Nanobody mutations against a Pseudomonas DUF2750 protein

The target is a DUF2750 domain-containing protein from Pseudomonas.

Target sequence: MSRDDRLDYFLHKVSDFEEVWGLHDNGWATSGFADGEAVPFWPEAALAMSCATAEWSGYEARSIPLGDFLVKWLPGMQADRRVCQVFPVPQCQGLVMTADDLARALWQVMD

Starting nanobody, numbered sequentially and not by an antibody scheme: QVQLQESGGGLVQAGGSLRLSCAASGNISLHYMAGWYRQAPGKEREFVAAIVIRRFTGYADSVKGRFTISRDNAKNTVYLQMNSLKPEDTAVYYCASNFGEYWGQGTQVTVSS

The predicted pose of the binder on its target:
């Protein structure tokens, strides 16, 4: 499944089920990206758990309601200049997107 | 040539209500996301409420249960109904589109005790 296919899957799954998944252990998982941080998000708990390895060993999947994601998370991330990593898998990083670009993609699918 | 225009501010007694309006003109759309922010003298601008795709809403903890954001799709207009107003709500209220891509000039709300 290509990055573009994973993005499409993520957008539709999140829109339909109204929840986004991250990895959490005394804080949300992040990774370095270029000059800043990326926050990974998954469409399903099991997919998030498949990446709970290495530095993320011991993290648990935790859901974020889509409303909170759209209203609070993405605007806050844009203000902090943190980017999104959409649907990583163990063998391939997810698509890196600004919070603004991810929000606009979700808005279009939900419209 | 395109602006966000707030209206509905004014002076009100504590416990009272006001309804703010934000109308978008030109190519600015409030369809996807619109929000309200406020700034009191000597303080930083703070988030008040937002509505996304006319259905998801969020509020600052200080206004939950008292304020309601809504959208009129036909008029490209977003509202903030403010009930049970407190002196602490005194501020200039700003409308913003999306993540602050466009801002209005603000409307003053003053709540007297």
């Amino acid at each position: 499944m290509s990055r573009d296919d994973r993005l499409d899957y993520f957008l539709h799954k999140v829109s339909d089920f109204e929840e986004v998944w991250g990895l959490h252990d005394n804080g949300w998982a992040t990774s370095g990206f270029a000059d800043g941080e990326a926050v990974p998000f998954w469409p399903e708990a099991a997919l998030a758990m498949s990446c709970a390895t290495a530095e993320w060993s011991g993290y648990e999947a935790r859901s974020i309601p889509l409303g909170d994601f759209l209203v609070k998370w993405l605007p806050g991330m844009q203000a902090d200049r943190r980017v999104c990593q959409v649907f990583p898998v163990p063998q391939c990083q997810g698509l890196v997107m600004t919070a603004d670009d991810l929000a606009r993609a979700l808005w279009q699918v939900m419209d | 040539q395109v602006q966000l225009q707030e209206s509905g501010g004014g002076l009100v007694q504590a416990g009272g209500s006001l309804r703010l309006s934000c109308a978008a003109s030109g190519n600015i759309s409030l369809h996807y996301m619109a929000g309200w922010y406020r700034q009191a003298p000597g303080k930083e601008r703070e988030f008040v409420a937002a509505i996304v795709i006319r259905r998801f809403t969020g509020y600052a903890d200080s206004v939950k249960g008292r304020f309601t954001i809504s959208r009129d799709n036909a008029k490209n207009t977003v509202y903030l109904q403010m009930n049970s107003l407190k002196p602490e709500d005194t501020a200039v209220y700003y409308c913003a589109s999306n993540f602050g891509e466009y801002w209005g000039q603000g409307t003053q709300v003053t709540v007297s005790s």

All structures and binding outcomes below are computed predictions, not measurements.

Trial 1. The first mutation to the starting design, the initial running best, is Tyr32 to Ile in CDR1. The tyrosine lies against target Trp107 and Asp111 and hydrogen bonds to the latter. After the mutation, the binder is predicted to hold the target more loosely. Isoleucine keeps only Trp107, and new hydrogen bonds from binder Arg54 do not compensate. A wholly nonpolar side chain may be a poor neighbor for the acidic Asp111. The mutation is dropped.

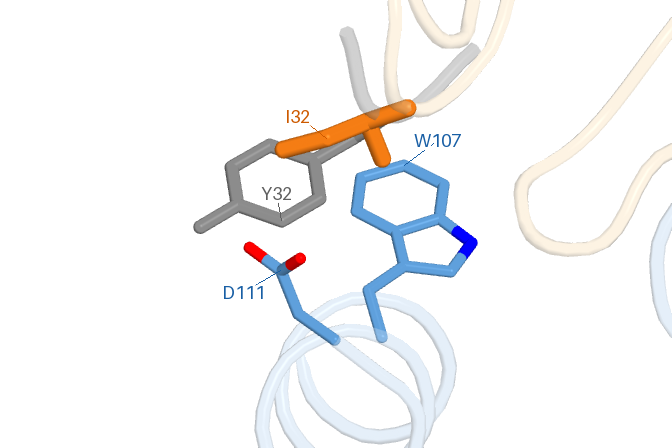
Tyr32 to Ile beside Trp107 and Asp111, with the old side chain gray, the new one orange and target residues blue. Dashes in these pictures mark polar contacts in a single prediction; a bond that most other predictions lack is treated as absent in the text.

Trial 2. Phe56 to His changes a CDR2 residue that rests on target Glu18, Leu66, Gly67 and Leu70. The binder with histidine is predicted to underperform the running best by far, and it has no reliable docked position. The smaller, more polar ring probably covers this largely nonpolar patch poorly. Phe56 stays.

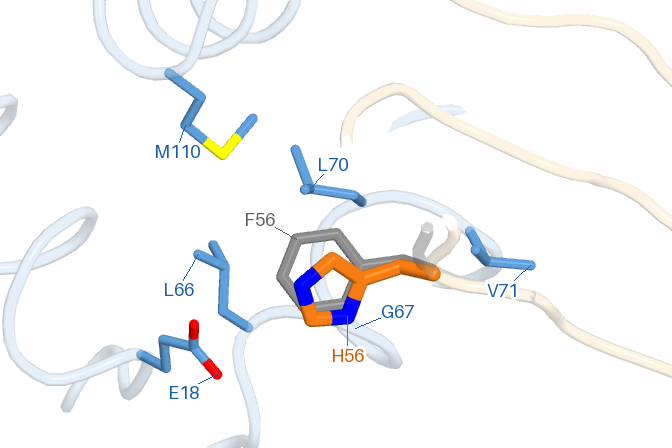
Phe56 to His, overlaid on the earlier pose, near target Glu18, Leu66, Gly67 and Leu70.

Trial 3. Phe56 to Arg replaces the same ring, which touches target Glu18 and the helix bearing Leu66 and Leu70. Versus the running best, the variant is predicted to bind far worse, and its placement is uncertain. Arginine could in principle pair with Glu18, but a flexible, charged chain seems no substitute for a flat hydrophobic face. It is discarded.

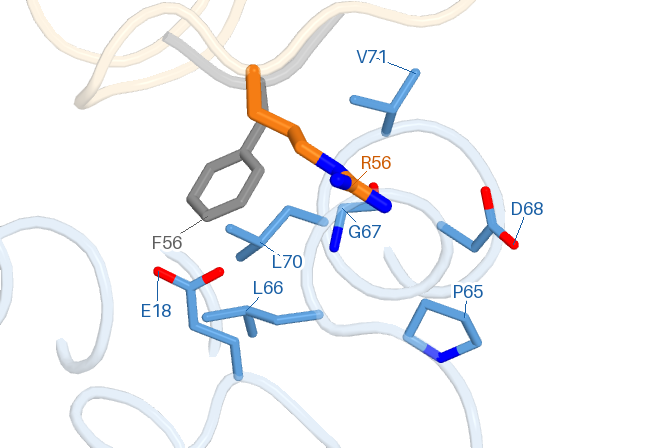
Phe56 to Arg, overlaid on the earlier pose, near target Glu18, Leu66 and Leu70.

Trial 4. Phe99 to Trp alters CDR3, where phenylalanine sits among target Leu74, Pro75, Gln78, Asp100, Ala103 and Trp107. After the mutation, the modelled hold is much looser than that of the running best. Tryptophan touches only Pro75, which suggests that its double ring is too large to enter this pocket between helices. Phe99 is retained.

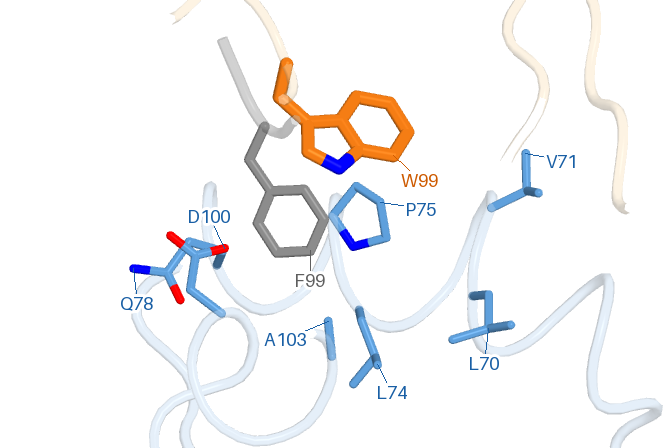
Phe99 to Trp among target Leu74, Pro75, Gln78 and Ala103.

Trial 5. Ala50 to Gly removes a CDR2 methyl group that only grazes target Val71. The binder with glycine roughly matches the running best in predicted binding. Glycine is just as marginal a neighbor to Val71, and a few contacts shift elsewhere. The methyl apparently contributes little, and the mutation is not adopted.

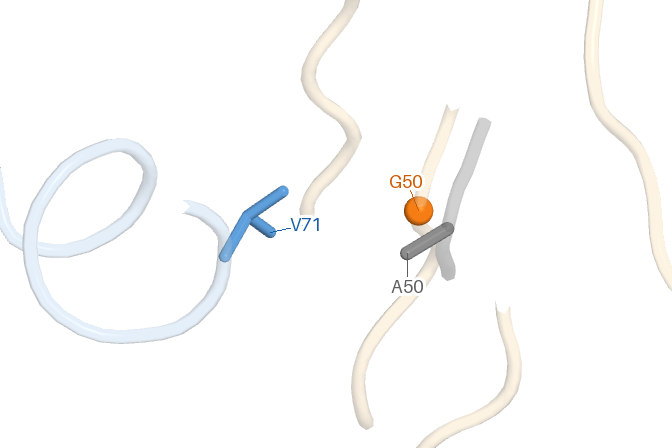
Ala50 to Gly next to target Val71.

Trial 6. Val52 to Trp changes a CDR2 side chain nestled against target Leu70 and Trp107. Versus the running best, the variant is expected to bind far worse, with no dependable pose. The space that accommodates valine is probably too tight for an indole ring. Val52 stays.

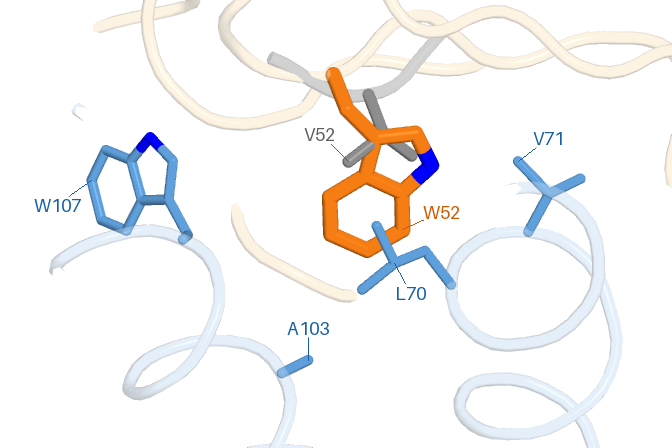
Val52 to Trp near target Leu70, Val71, Ala103 and Trp107.

Trial 7. Tyr32 to Pro replaces the ring that contacts target Trp107 and hydrogen bonds to Asp111. After the mutation, the binder is predicted to grip more loosely than the running best does. Proline reaches only Trp107. Like isoleucine, it offers no polar side-chain group, and it may also constrain the CDR1 backbone. It is set aside.

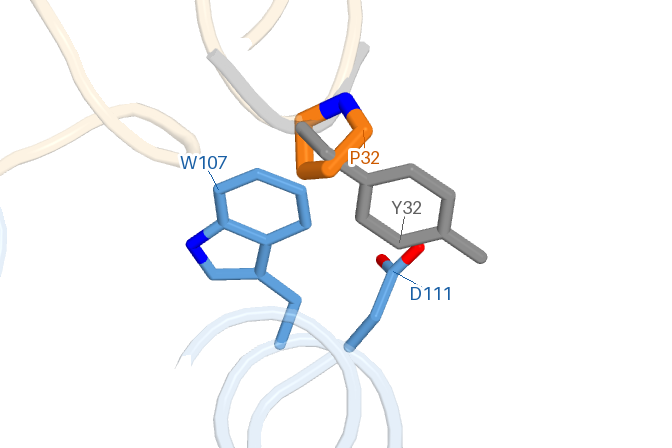
Tyr32 to Pro beside target Trp107 and Asp111.

Trial 8. Ile53 to Ala shortens a CDR2 residue in light contact with target Trp107 and Met110. The binder with alanine falls far below the running best in predicted binding. Alanine merely brushes Met110, and binder His31 no longer packs against target Asp111. Hydrophobic bulk here seems to matter more than the faint original contacts suggest. The mutation is dropped.

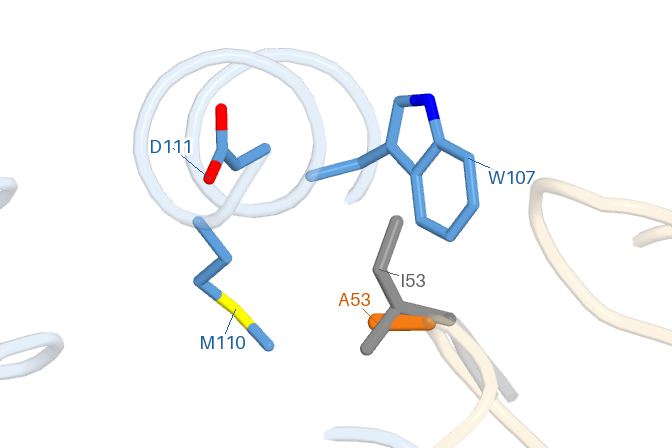
Ile53 to Ala near target Trp107, Met110 and Asp111.

Trial 9. Ile53 to Leu exchanges the side chain that skims target Trp107 and Met110 for its isomer. Versus the running best, the variant is predicted to bind better. Leucine settles against target Met110 and Asp111. Its branch lies one carbon farther from the backbone, which probably puts the same bulk within better reach of the end of the target chain. This design becomes the running best.

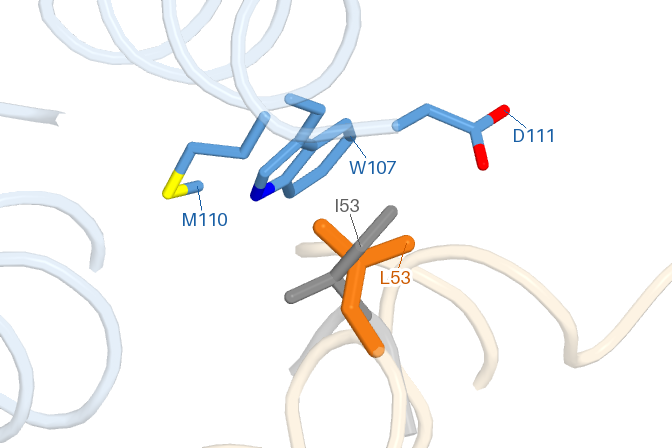
Ile53 to Leu near target Trp107, Met110 and Asp111.

Trial 10. Asn98 to Gln lengthens a CDR3 residue that leans on target Trp107. After the mutation, the computed hold is looser than that of the running best. Glutamine still touches Trp107, and binder Leu53 now does too, so the contacts do not explain the decline. Asn98 is kept.

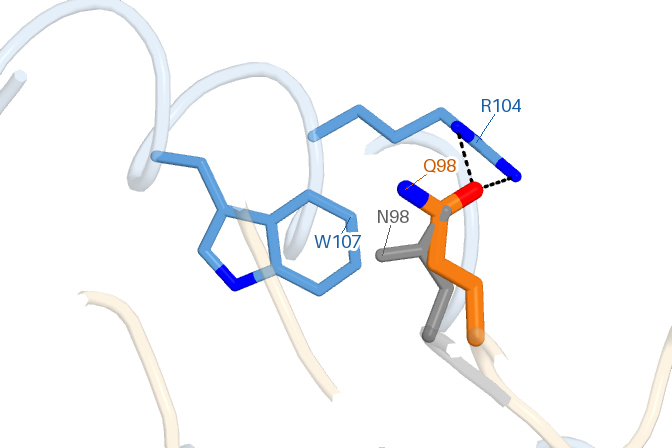
Asn98 to Gln beside target Arg104 and Trp107.

Trial 11. Phe56 to Ile puts an aliphatic side chain in place of the ring covering target Glu18, Leu66, Gly67 and Leu70. The binder with isoleucine is predicted to underperform the running best severely, and no trustworthy pose emerges. Hydrophobicity alone appears insufficient: a broad, flat ring may be needed to lie over Gly67, which has no side chain. Phe56 stays.

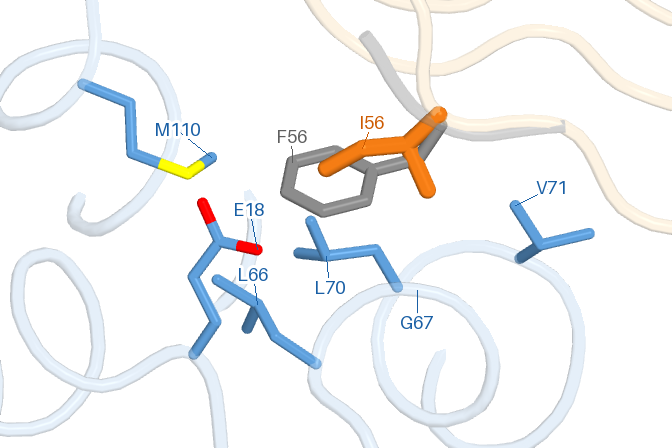
Phe56 to Ile, overlaid on the earlier pose, near target Glu18, Leu66, Gly67 and Leu70.

Trial 12. Phe99 to Tyr adds a hydroxyl to the ring lodged among target Leu74, Pro75, Gln78, Ala99, Asp100, Ala103 and Trp107. Versus the running best, the variant is predicted to bind worse. Tyrosine hydrogen bonds to the backbone of target Leu70 but loses Gln78, Ala99 and Asp100, and binder Tyr32 loses its bond to target Asp111. The new bond probably cannot repay the cost of fitting a longer, more polar group into the pocket. The mutation is discarded.

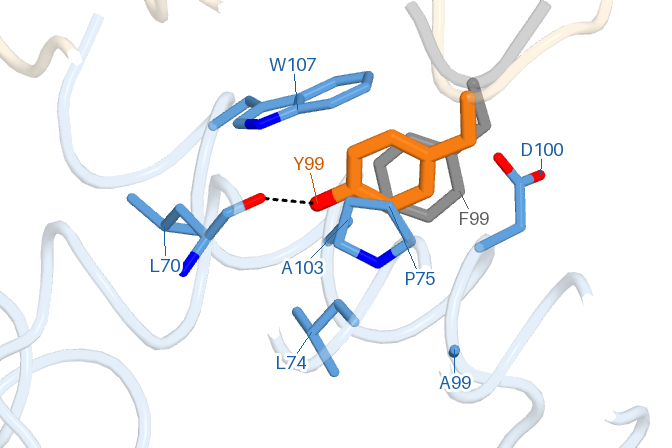
Phe99 to Tyr among target Leu70, Leu74, Pro75, Ala103 and Trp107.

Trial 13. Gly58 to Leu adds a side chain where CDR2 passes just within reach of target Val71. After the mutation, the binder is expected to hold on far more loosely than the running best does, and it cannot be placed with confidence. There may be no room beside the target helix, or the binder backbone may need glycine's flexibility. Gly58 is retained.

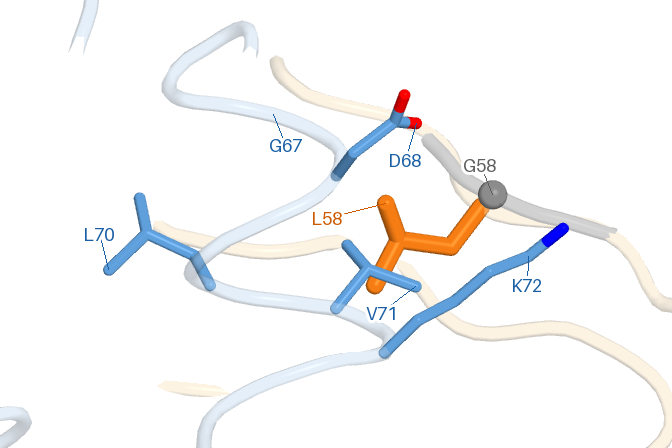
Gly58 to Leu, overlaid on the earlier pose, near target Gly67, Asp68 and Val71.

Trial 14. Tyr59 to Phe removes the hydroxyl from a CDR2 residue whose backbone hydrogen bonds to target Lys72. The binder with phenylalanine is predicted to roughly match the running best. The bond survives, probably because the side chain takes no part in it, although the one between binder Tyr32 and target Asp111 disappears. The mutation is not adopted.

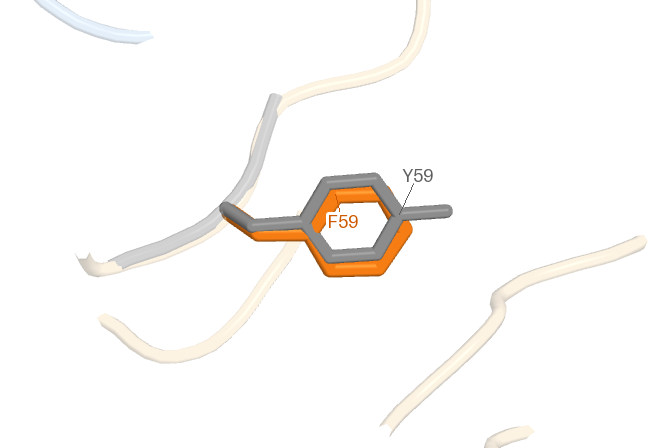
Tyr59 to Phe, with no target residue close enough to be drawn.

Trial 15. Leu53 to Asn places an amide where leucine rests on target Met110 and Asp111. Versus the running best, the variant is modelled to bind far worse. Asparagine keeps Met110 and hydrogen bonds to the backbone of target Trp107, but both it and binder Tyr32 give up an interaction with Asp111. Together with the alanine result, this suggests that the position needs a sizable nonpolar group. Leu53 stays.

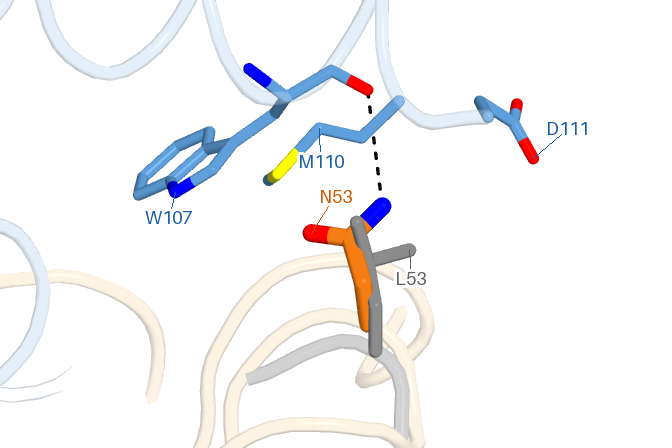
Leu53 to Asn near target Trp107, Met110 and Asp111.

Trial 16. Phe99 to Leu replaces the ring in the pocket lined by target Leu74, Pro75, Gln78, Ala99, Asp100, Ala103 and Trp107. After the mutation, the binder is predicted to hold on more tightly than the running best does. Leucine keeps all these partners except Asp100. Binder Ala50 now packs against target Val71, binder Arg55 hydrogen bonds to the backbone of target Ser15, and binder Tyr32 bonds to target Gln108 instead of Asp111. The smaller side chain may let the whole binder seat more closely. This design, carrying Leu53 and Leu99, becomes the running best.

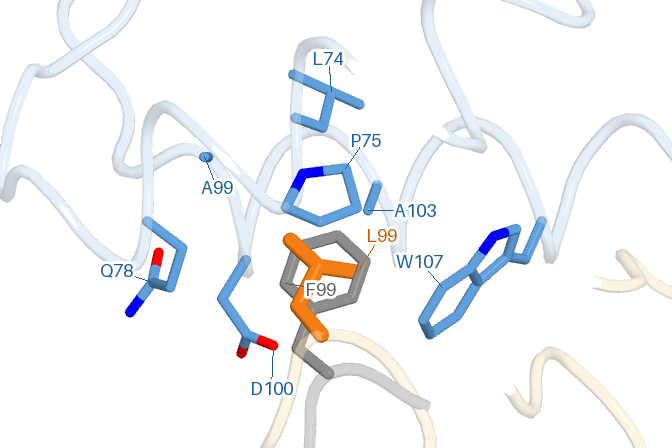
Phe99 to Leu among target Leu74, Pro75, Gln78, Ala103 and Trp107.

Trial 17. Tyr32 to Leu replaces a ring that now touches target Trp107 and Asp111 and hydrogen bonds to Gln108. The binder with leucine underperforms the running best in the prediction. Leucine retains only Trp107, while binder Arg55 loses its bond to target Ser15 and binder Phe56 parts from target Met110. Again, a nonpolar residue seems ill suited to this polar edge. The mutation is dropped.

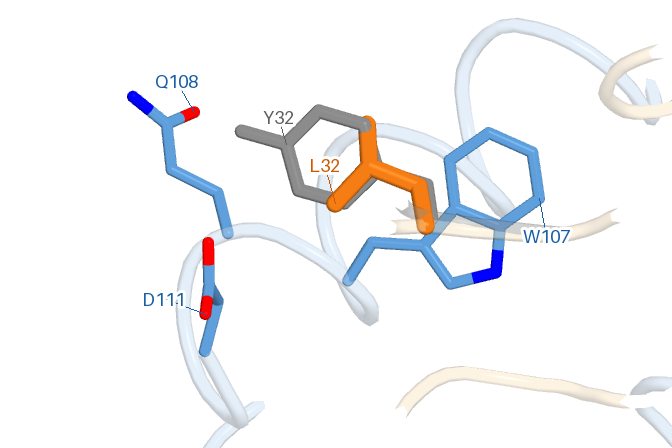
Tyr32 to Leu beside target Trp107, Gln108 and Asp111.

Trial 18. Gly58 to Phe introduces a ring where the binder makes only glancing contact with target Val71. Versus the running best, the variant is predicted to bind far worse and lacks a credible pose. As with leucine here, crowding or lost backbone freedom is the likely cause. Gly58 stays.

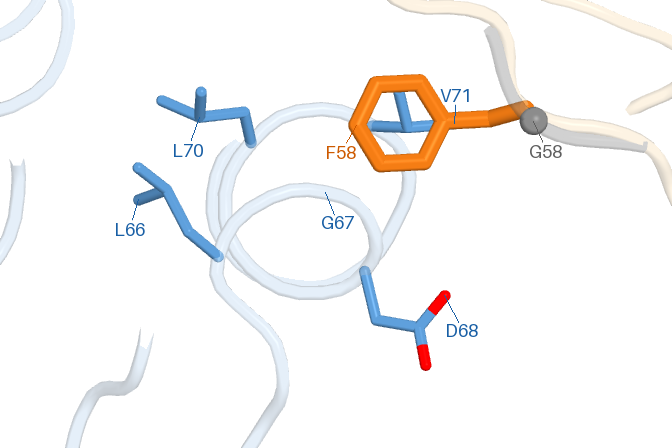
Gly58 to Phe, overlaid on the earlier pose, near target Gly67, Leu70 and Val71.

Trial 19. Tyr32 to Asn substitutes a small amide for the residue that meets target Trp107, Gln108 and Asp111. After the mutation, the binder is predicted to hold on about as tightly as the running best does. Asparagine touches only Trp107, just as isoleucine, proline and leucine do, so contacts alone do not explain the difference. Polarity may matter more here than any particular hydrogen bond. The mutation is not adopted.

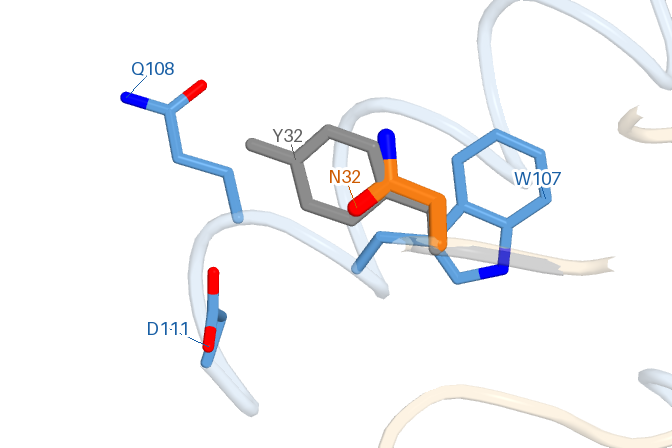
Tyr32 to Asn beside target Trp107, Gln108 and Asp111.

The best design overall is that of trial 16, combining Ile53 to Leu with Phe99 to Leu. It is predicted to bind far better than the starting design, with a confidently modelled interface.

Final sequence: QVQLQESGGGLVQAGGSLRLSCAASGNISLHYMAGWYRQAPGKEREFVAAIVLRRFTGYADSVKGRFTISRDNAKNTVYLQMNSLKPEDTAVYYCASNLGEYWGQGTQVTVSS

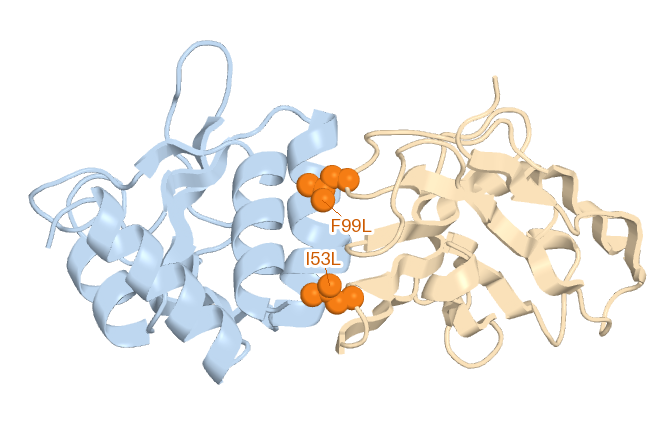
The final complex, with the target pale blue, the binder pale orange and the side chains that differ from the start as orange spheres.

Against this target, the predictions favor well-fitted nonpolar side chains on a mostly helical surface. At binder position 99, leucine suits the pocket around target Leu74, Pro75, Ala103 and Trp107 better than any aromatic tried. Binder position 53 favors leucine against target Met110 and Asp111, and position 56 favors phenylalanine over target Leu66, Gly67 and Leu70. Binder Val52 and Gly58, beside target Leu70 and Val71, appear best left compact. Beside target Trp107, the predictions prefer tyrosine or asparagine at binder position 32 and asparagine over glutamine at 98. Salt bridges from binder Arg55 to target Glu18 and from binder Glu101 to target Arg104 persist, although neither is tested.

The predictions argue against bulky residues at binder positions 52 and 58, anything larger than phenylalanine at 99, small or polar residues at 53, loss of the phenyl ring at 56 and purely nonpolar residues at 32. They also suggest that an added hydrogen bond is not worth poorer hydrophobic packing.